# Minibinder mutants against the Helicobacter ribonuclease P protein component

Target, the ribonuclease P protein component from Helicobacter: MLDELRAEKNFPSKPYDSLKNKSEFDRVYQRGFKKHNSFFSLFVLDASKEPSHFKNPFFCRLKDTEKSCLLGLSVSKKVGNAVKRNLIKRRLRSLVLKHASLCQGFALVFVPKKDCERLDFLTLEKHFLEMLISIKGYMNKKEKGTNHTYAKP

Starting binder: SFKEMVKALFKVVGGNVSFEILLFFLKVVDDPEEARAILEMFAKYAKNLTREEYRELEKVVESI

A model of the two together, with the target as the first chain:
């Protein structure tokens, strides 16, 4: 019934779901690939390749919800006041919404630095796409390293 | 796909991607056919690419 209601109304849903708890964030930090510049850090984990042990909730959430990706925003109070932090969050959510197809199967964590709110959207988007391209490239090399050679940025 | 990510970047920056970033992108691509397609995209859209820089990128693609 609920799925039929969604189809009948044709209301778009968000293409991403949020990371829910500290253990999910920590898994991305510990097992993901990282890129950063002076404005923010980006961590990216291929959630589709996470172990399925006991139907790991982190992995299953993408399958169960049919969302494109999982998104975490780690915006410290040191970055700015509530207005600045909310602006940064809105821009990052818009960014992931716009590029959800490029984020398919990933869990992403953004960690903004001071002055990140000063970037306009196009500059933020440029940085994000550059980081994502670099991370995807390293993921591809890790997958082809069947000789058990791994490289991280 | 990697090609689609690069295409999205060029839509944002209009071809103002530095040689060092282009070189890095080609070094992380593992598929020779995809790398050649991306190199064509660089030649078409990258505004600040010299002949010698393009030749260096070609060498990277050939080494894949």
């Amino acid at each position: 019934m609920l799925d039929e209601l969604r189809a009948e109304k044709n209301f778009p849903s968000k293409p991403y779901d949020s990371l829910k708890n500290k253990s999910e964030f920590d898994r991305v930090y510990q097992r993901g690939f990282k890129k950063h510049n002076s404005f923010f850090s980006l961590f990216v984990l291929d959630a589709s390749k996470e172990p399925s042990h006991f139907k790991n909730p982190f992995f299953c959430r993408l399958k169960d919800t049919e969302k494109s990706c999982l998104l975490g925003l780690s915006v410290s109070k040191k970055v700015g006041n509530a207005v600045k932090r909310n602006l940064i969050k809105r821009r990052l959510r818009s960014l992931v919404l716009k590029h959800a197809s490029l984020c398919q199967g990933f869990a992403l964590v953004f960690v903004p630095k001071k002055d990140c709110e000063r970037l306009d959207f196009l500059t933020l988007e440029k940085h994000f796409l550059e980081m994502l391209i670099s991370i995807k490239g390293y993921m591809n090399k890790k997958e082809k390293g069947t000789n058990h050679t791994y490289a991280k940025p | 796909s990697f090609k689609e990510m690069v295409k999205a970047l060029f839509k944002v920056v209009g071809g103002n991607v530095s040689f060092e970033i282009l070189l890095f992108f080609l070094k992380v691509v593992d598929d020779p056919e995809e790398a050649r397609a991306i190199l064509e995209m660089f030649a078409k859209y990258a505004k600040n690419l010299t002949r010698e820089e393009y030749r260096e990128l070609e060498k990277v693609v050939e080494s894949i």

All structures and binding effects described here were computed, and none was measured.

## 1. Binder positions 8 and 21

Predicted affinity following A to T at position 8 and I to L at position 21 turned out lower. In the starting design, the initial reference, A8 on helix 1 lay against target L129, while I21 on helix 2 only grazed target E130. The mutant could not be placed reliably, so its contacts were unknown. Threonine's hydroxyl and branching may have suited the leucine contact poorly, but the two mutations could not be separated.

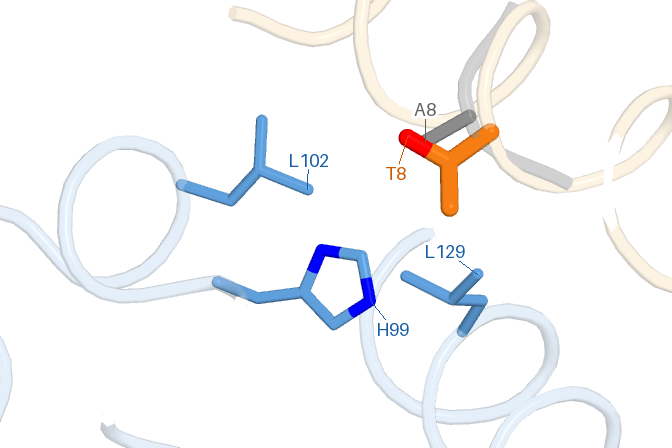
A to T at position 8, overlaid on the reference pose near target H99, L102 and L129, with the old side chain gray, the new one orange and target residues blue. In every panel, a dashed line is a polar contact in that particular model; the text follows the consensus of the predictions, so the two can differ.

## 2. Binder positions 2 and 24

F to N at position 2 with F to L at position 24 was annotated as strongly affinity-reducing in the prediction. F2, on helix 1, had rested on target I133 and K136, and F24, on helix 2, on target S134 and Y138. No dependable pose emerged. Losing both rings probably removed useful nonpolar surface, with polar asparagine an unlikely partner for I133.

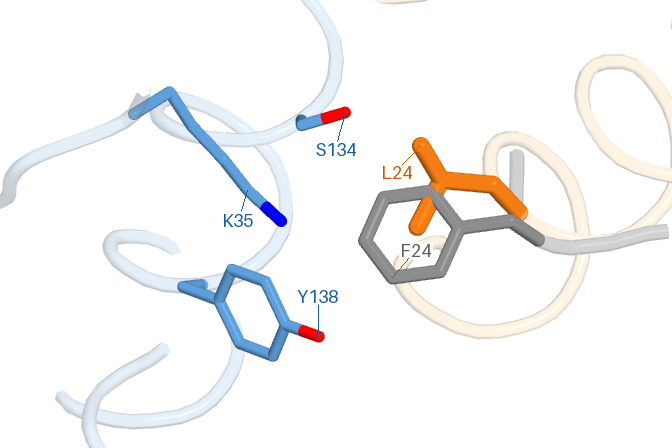
F to L at position 24, overlaid on the reference pose near target K35, S134 and Y138.

## 3. Binder positions 8 and 30

The computed outcome of A to L at position 8 and D to S at position 30 was a loss in target engagement. A8 had touched target L129, and D30, in a loop, had met target K141 and K144. The new binding geometry was uncertain. Leucine may have crowded a spot that fitted a methyl group, or serine may have forfeited aspartate's attraction to the lysines.

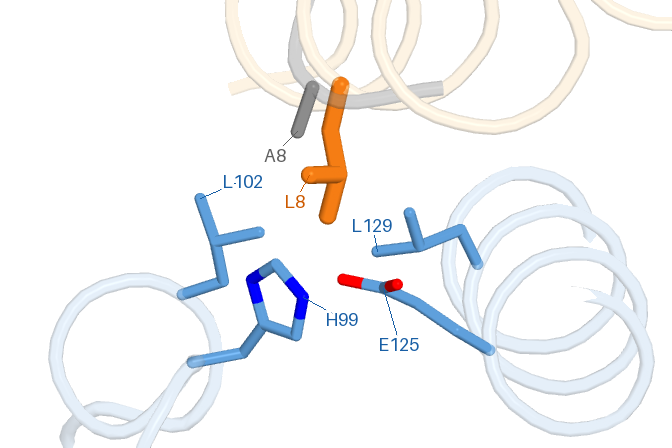
A to L at position 8, overlaid on the reference pose near target H99, L102, E125 and L129.

## 4. Binder positions 2 and 24

As a variant of the reference, the mutant with F to Y at positions 2 and 24 was a weaker predicted binder. Both rings survived, but their former contacts, with target I133 and K136 and with target S134 and Y138 respectively, could not be confirmed. An added hydroxyl needs room and a hydrogen-bond partner, which at least one site may have lacked. The setback was smaller than in mutant 2, consistent with some value in keeping the rings.

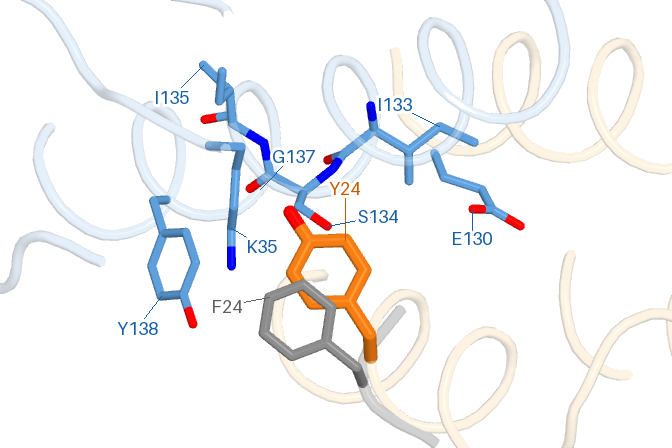
F to Y at position 24, overlaid on the reference pose near target I133, S134, G137 and Y138.

## 5. Binder positions 6 and 8

V to I at position 6 with A to T at position 8 greatly weakened modelled binding. These helix 1 residues had contacted target I133 and L129, respectively, and the mutant had no trustworthy placement. T8 had also featured in mutant 1, which cast suspicion on it, since threonine favors helices less than alanine does. Neither mutant isolated it, however.

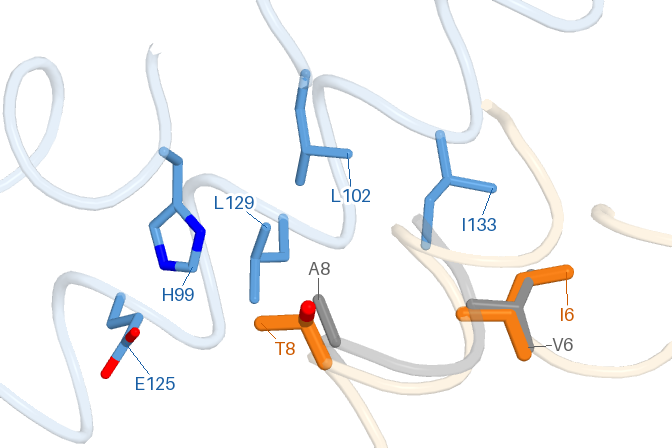
V to I at position 6 and A to T at position 8, overlaid on the reference pose near target L102, L129 and I133.

## 6. Binder position 27

K to R at position 27 made predicted binding essentially no different. K27, on helix 2, had only brushed target K141, and R27 held no persistent target contact. Exchanging one long, positive side chain for another at the rim apparently mattered little. The starting design remained the reference.

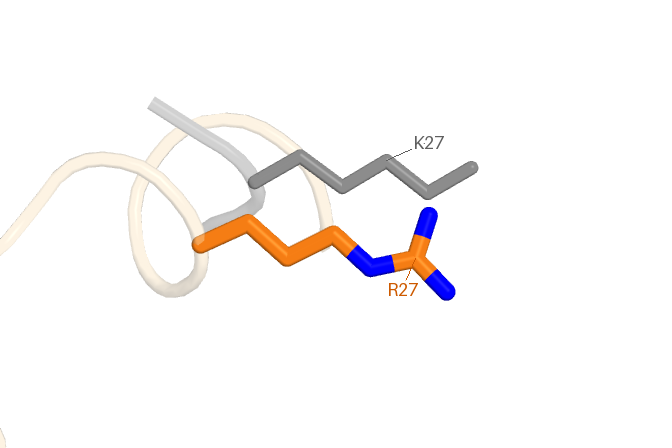
K to R at position 27, with no target residue near enough to be drawn.

## 7. Binder positions 24 and 30

Computed affinity following F to I at position 24 and D to H at position 30 turned out much lower, and the complex was poorly defined. Isoleucine could not offer the flat ring that F24 had presented to target S134 and Y138. Histidine removed the negative charge beside target K141 and K144. Either change could have accounted for the drop.

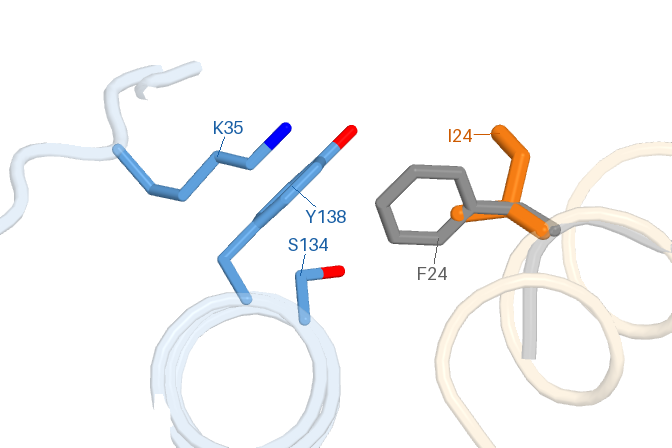
F to I at position 24, overlaid on the reference pose near target K35, S134 and Y138.

## 8. Binder positions 2 and 24

The predicted annotation for F to V at position 2 with F to I at position 24 was strongly affinity-reducing. No reliable pose was found. Both replacements were hydrophobic, but shorter and branched near the backbone, so they may have fallen short of target I133 and K136 at one site and Y138 at the other. Hydrophobicity alone did not seem enough for this pair.

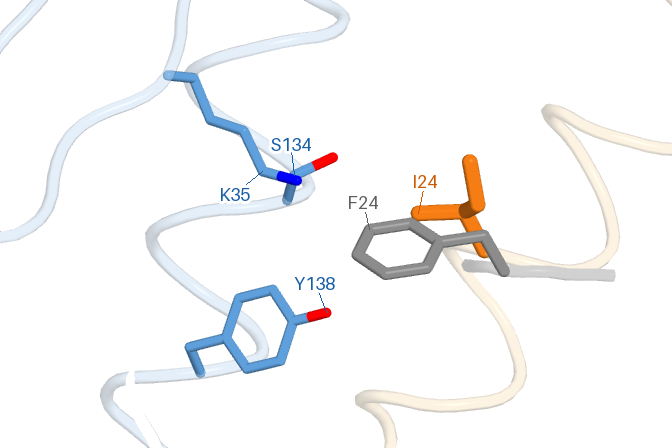
F to I at position 24, overlaid on the reference pose with target K35, S134 and Y138.

## 9. Binder position 23

The modelled outcome of L to K at position 23 was an improvement in target engagement. This helix 2 residue had no lasting contact with the target before or after, so contacts did not explain the gain. Lysine may simply have suited a position away from the interface better than a greasy leucine. The mutant became the reference, carrying K23 forward.

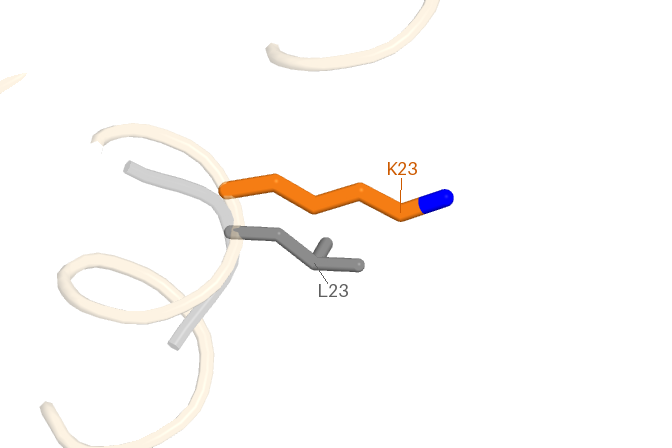
L to K at position 23, with no target residue close enough to be shown.

## 10. Binder position 5

As a variant of the new reference, the mutant with M to Q at position 5 was predicted to be a far weaker binder. M5, on helix 1, had nestled among target L102, L132, I133 and K136, and the mutant lacked a credible pose. Glutamine is similar in length, so the likely problem was its polar amide, which is costly to bury among leucines and isoleucine. This single mutation marked M5 as a probable anchor.

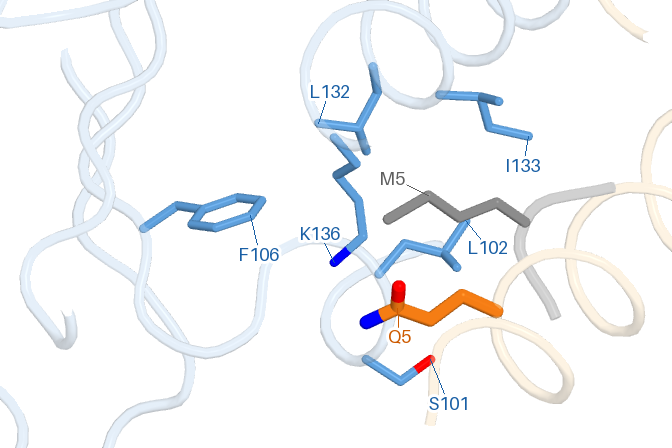
M to Q at position 5, near target L102, L132, I133 and K136.

## 11. Binder position 12

V to I at position 12 sharply weakened predicted binding. V12, on helix 1, had lain against target E125 and K126, presumably along the carbon portions of their side chains. Where I12 sat could not be established. The mutation added only one carbon, and the old contacts did not explain why this reference tolerated it so poorly.

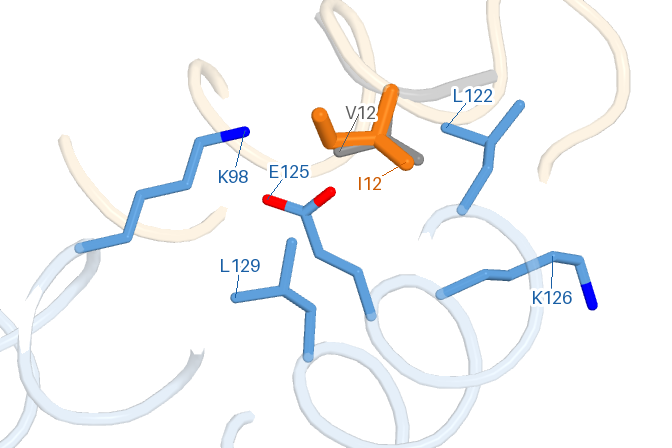
V to I at position 12, near target L122, E125, K126 and L129.

## 12. Binder positions 2 and 12

F to I at position 2 with V to M at position 12 made computed binding much weaker, leaving the pose unresolved. In this reference, F2 had covered target G137 as well as I133 and K136, a surface that isoleucine may have been too short to span. Methionine placed a longer, more flexible chain where V12 had met target E125 and K126. Their separate effects were unknown.

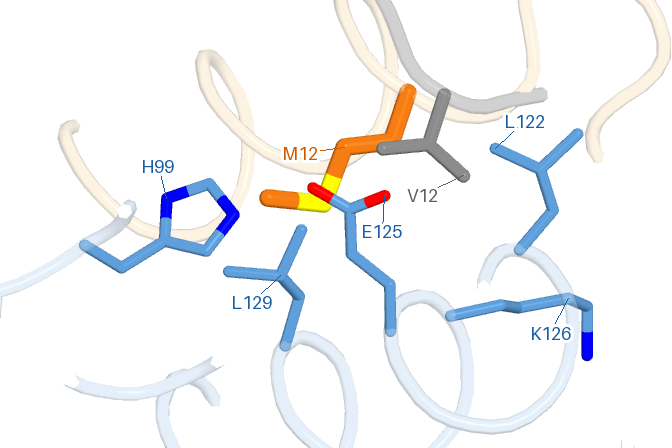
V to M at position 12, overlaid on the reference pose near target L122, E125, K126 and L129.

## 13. Binder positions 4 and 9

Predicted affinity following E to R at position 4 and L to I at position 9 turned out far lower, with no convincing placement. On helix 1, E4 had merely skimmed target L102, whereas L9 had been seated among target K126, L129, E130 and I133. Moving the branch point of so central a residue could have spoiled its fit. The charge reversal at position 4 might also have hurt, given the target's many lysines.

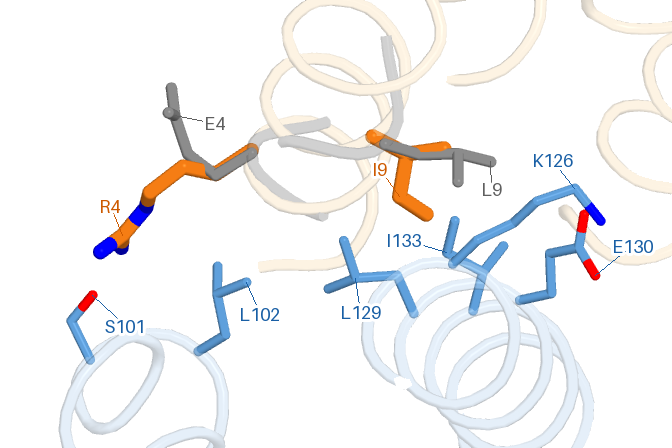
E to R at position 4 and L to I at position 9, overlaid on the reference pose near target L102, K126, L129, E130 and I133.

## 14. Binder position 12

The computed annotation for V to T at position 12 was strongly affinity-reducing. Threonine kept valine's shape but exchanged a methyl for a hydroxyl, and the mutant could not be positioned with confidence. Although target E125 and K126 carry charges, the result suggested that V12 had relied on nonpolar contact with their stems.

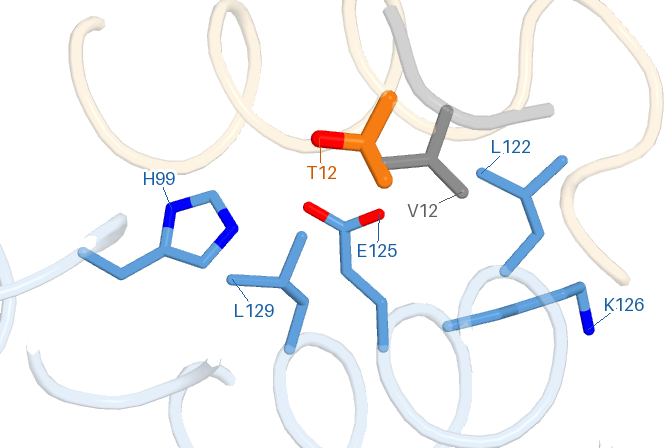
V to T at position 12, near target L122, E125, K126 and L129.

## 15. Binder positions 6 and 28

The predicted outcome of V to F at position 6 and V to I at position 28 was a large improvement in target engagement. F6 kept the contact with target I133, and I28, on helix 2, kept the one with target G137. The larger side chains may have covered these partners more fully, particularly as glycine leaves room for a neighbor's bulk.

Elsewhere, binder V12 gained contact with target L122, F24 drew back from target S134, and K27 lost a backbone hydrogen bond to target K141, suggesting a small shift in seating. Neither mutation could be credited alone, and both passed into the new reference.

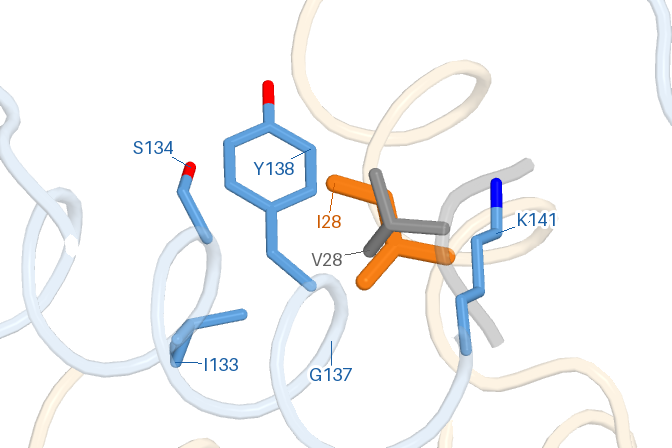
V to I at position 28, near target I133, S134, G137, Y138 and K141.

## 16. Binder positions 5 and 24

As a variant of this reference, the mutant with M to E at position 5 and F to D at position 24 was a much weaker binder in the model. It had no well-defined pose. M5 had still occupied the patch formed by target L102, L132, I133 and K136, while F24 had only lightly touched target S134 and Y138. Burying a charge at position 5 was a plausible cause, in line with mutant 10, though aspartate could also have destabilized helix 2.

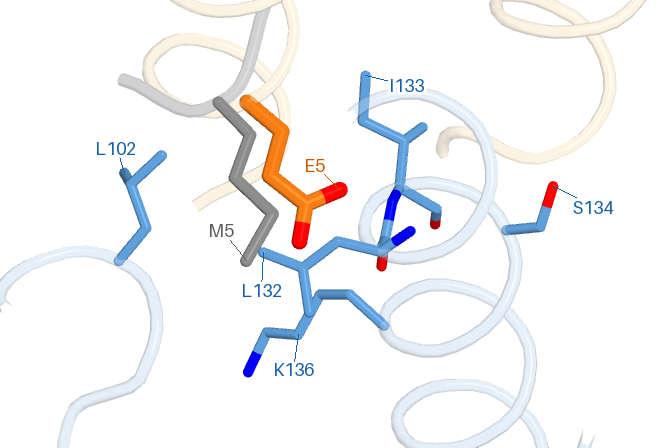
M to E at position 5, overlaid on the reference pose near target L102, L132, I133 and K136.

## 17. Binder positions 2 and 13

F to R at position 2 with V to F at position 13 greatly weakened expected binding, and the new contacts could not be determined. Arginine replaced the ring on target I133, K136 and G137, bringing a positive charge close to that lysine. Phenylalanine may have been too bulky where V13, on helix 1, had met target K126. Either could have disturbed the interface.

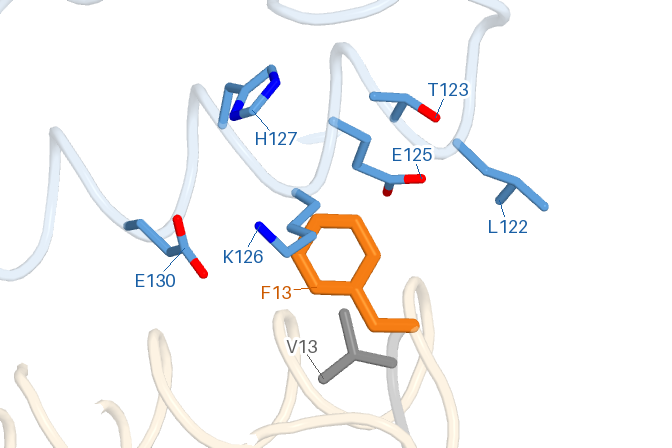
V to F at position 13, overlaid on the reference pose near target L122, E125, K126 and E130.

## 18. Binder positions 12 and 21

V to I at position 12 with I to L at position 21 made predicted binding stronger. V12 had contacted target L122, E125 and K126, whereas I12 retained only E125. L21 grazed target E130, where I21 had held no consistent contact in this reference. Farther away, binder I28 gained contact with target Y138, and D30 formed a backbone hydrogen bond to target K144.

I12 alone had fared badly in mutant 11, and L21 had been part of the weaker mutant 1. Their success here may have depended on their pairing, or on the mutations acquired since. The distant gains hinted that the binder had settled differently. Both mutations were kept.

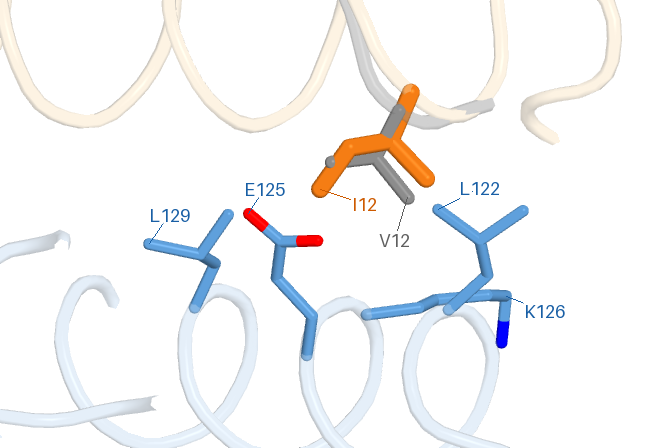
V to I at position 12, near target L122, E125, K126 and L129.

## What the predictions favored

Mutant 18 was the best design overall, with a confidently modelled interface and far stronger predicted binding than the start. It carried F6, I12, L21, K23 and I28.

Final binder: SFKEMFKALFKIVGGNVSFELLKFFLKIVDDPEEARAILEMFAKYAKNLTREEYRELEKVVESI

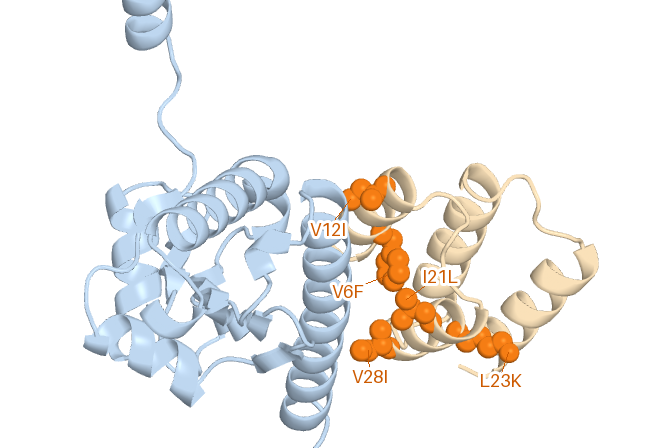
The whole final complex, with the target pale blue, the binder pale orange and side chains that differ from the start as orange spheres.

The predictions favored a mostly nonpolar face against the target's helical surface, centered on I133. Binder F2, M5, F6, L9 and F25 all met that residue, with M5 also reaching target L102 and L132, and L9 reaching L129. Rings at positions 2 and 6, methionine at 5 and leucine at 9 were the preferred set, and F25 was never varied. Compact A8 and V13 accompanied them, while position 12 took valine or isoleucine depending on the surrounding sequence.

At the other end, the favored design laid I28 across target S134, G137 and Y138, and its acidic D30 made a salt bridge with target K144. Away from the interface, lysine was preferred to leucine at position 23.

The clearest things to avoid were polar side chains at positions 5 and 12, each shown by a single mutation. Replacing F2, A8, L9, V13, F24 or D30 also accompanied predicted losses, but only in double mutants, so those cautions were less certain, especially for F24, whose contact with the target had faded.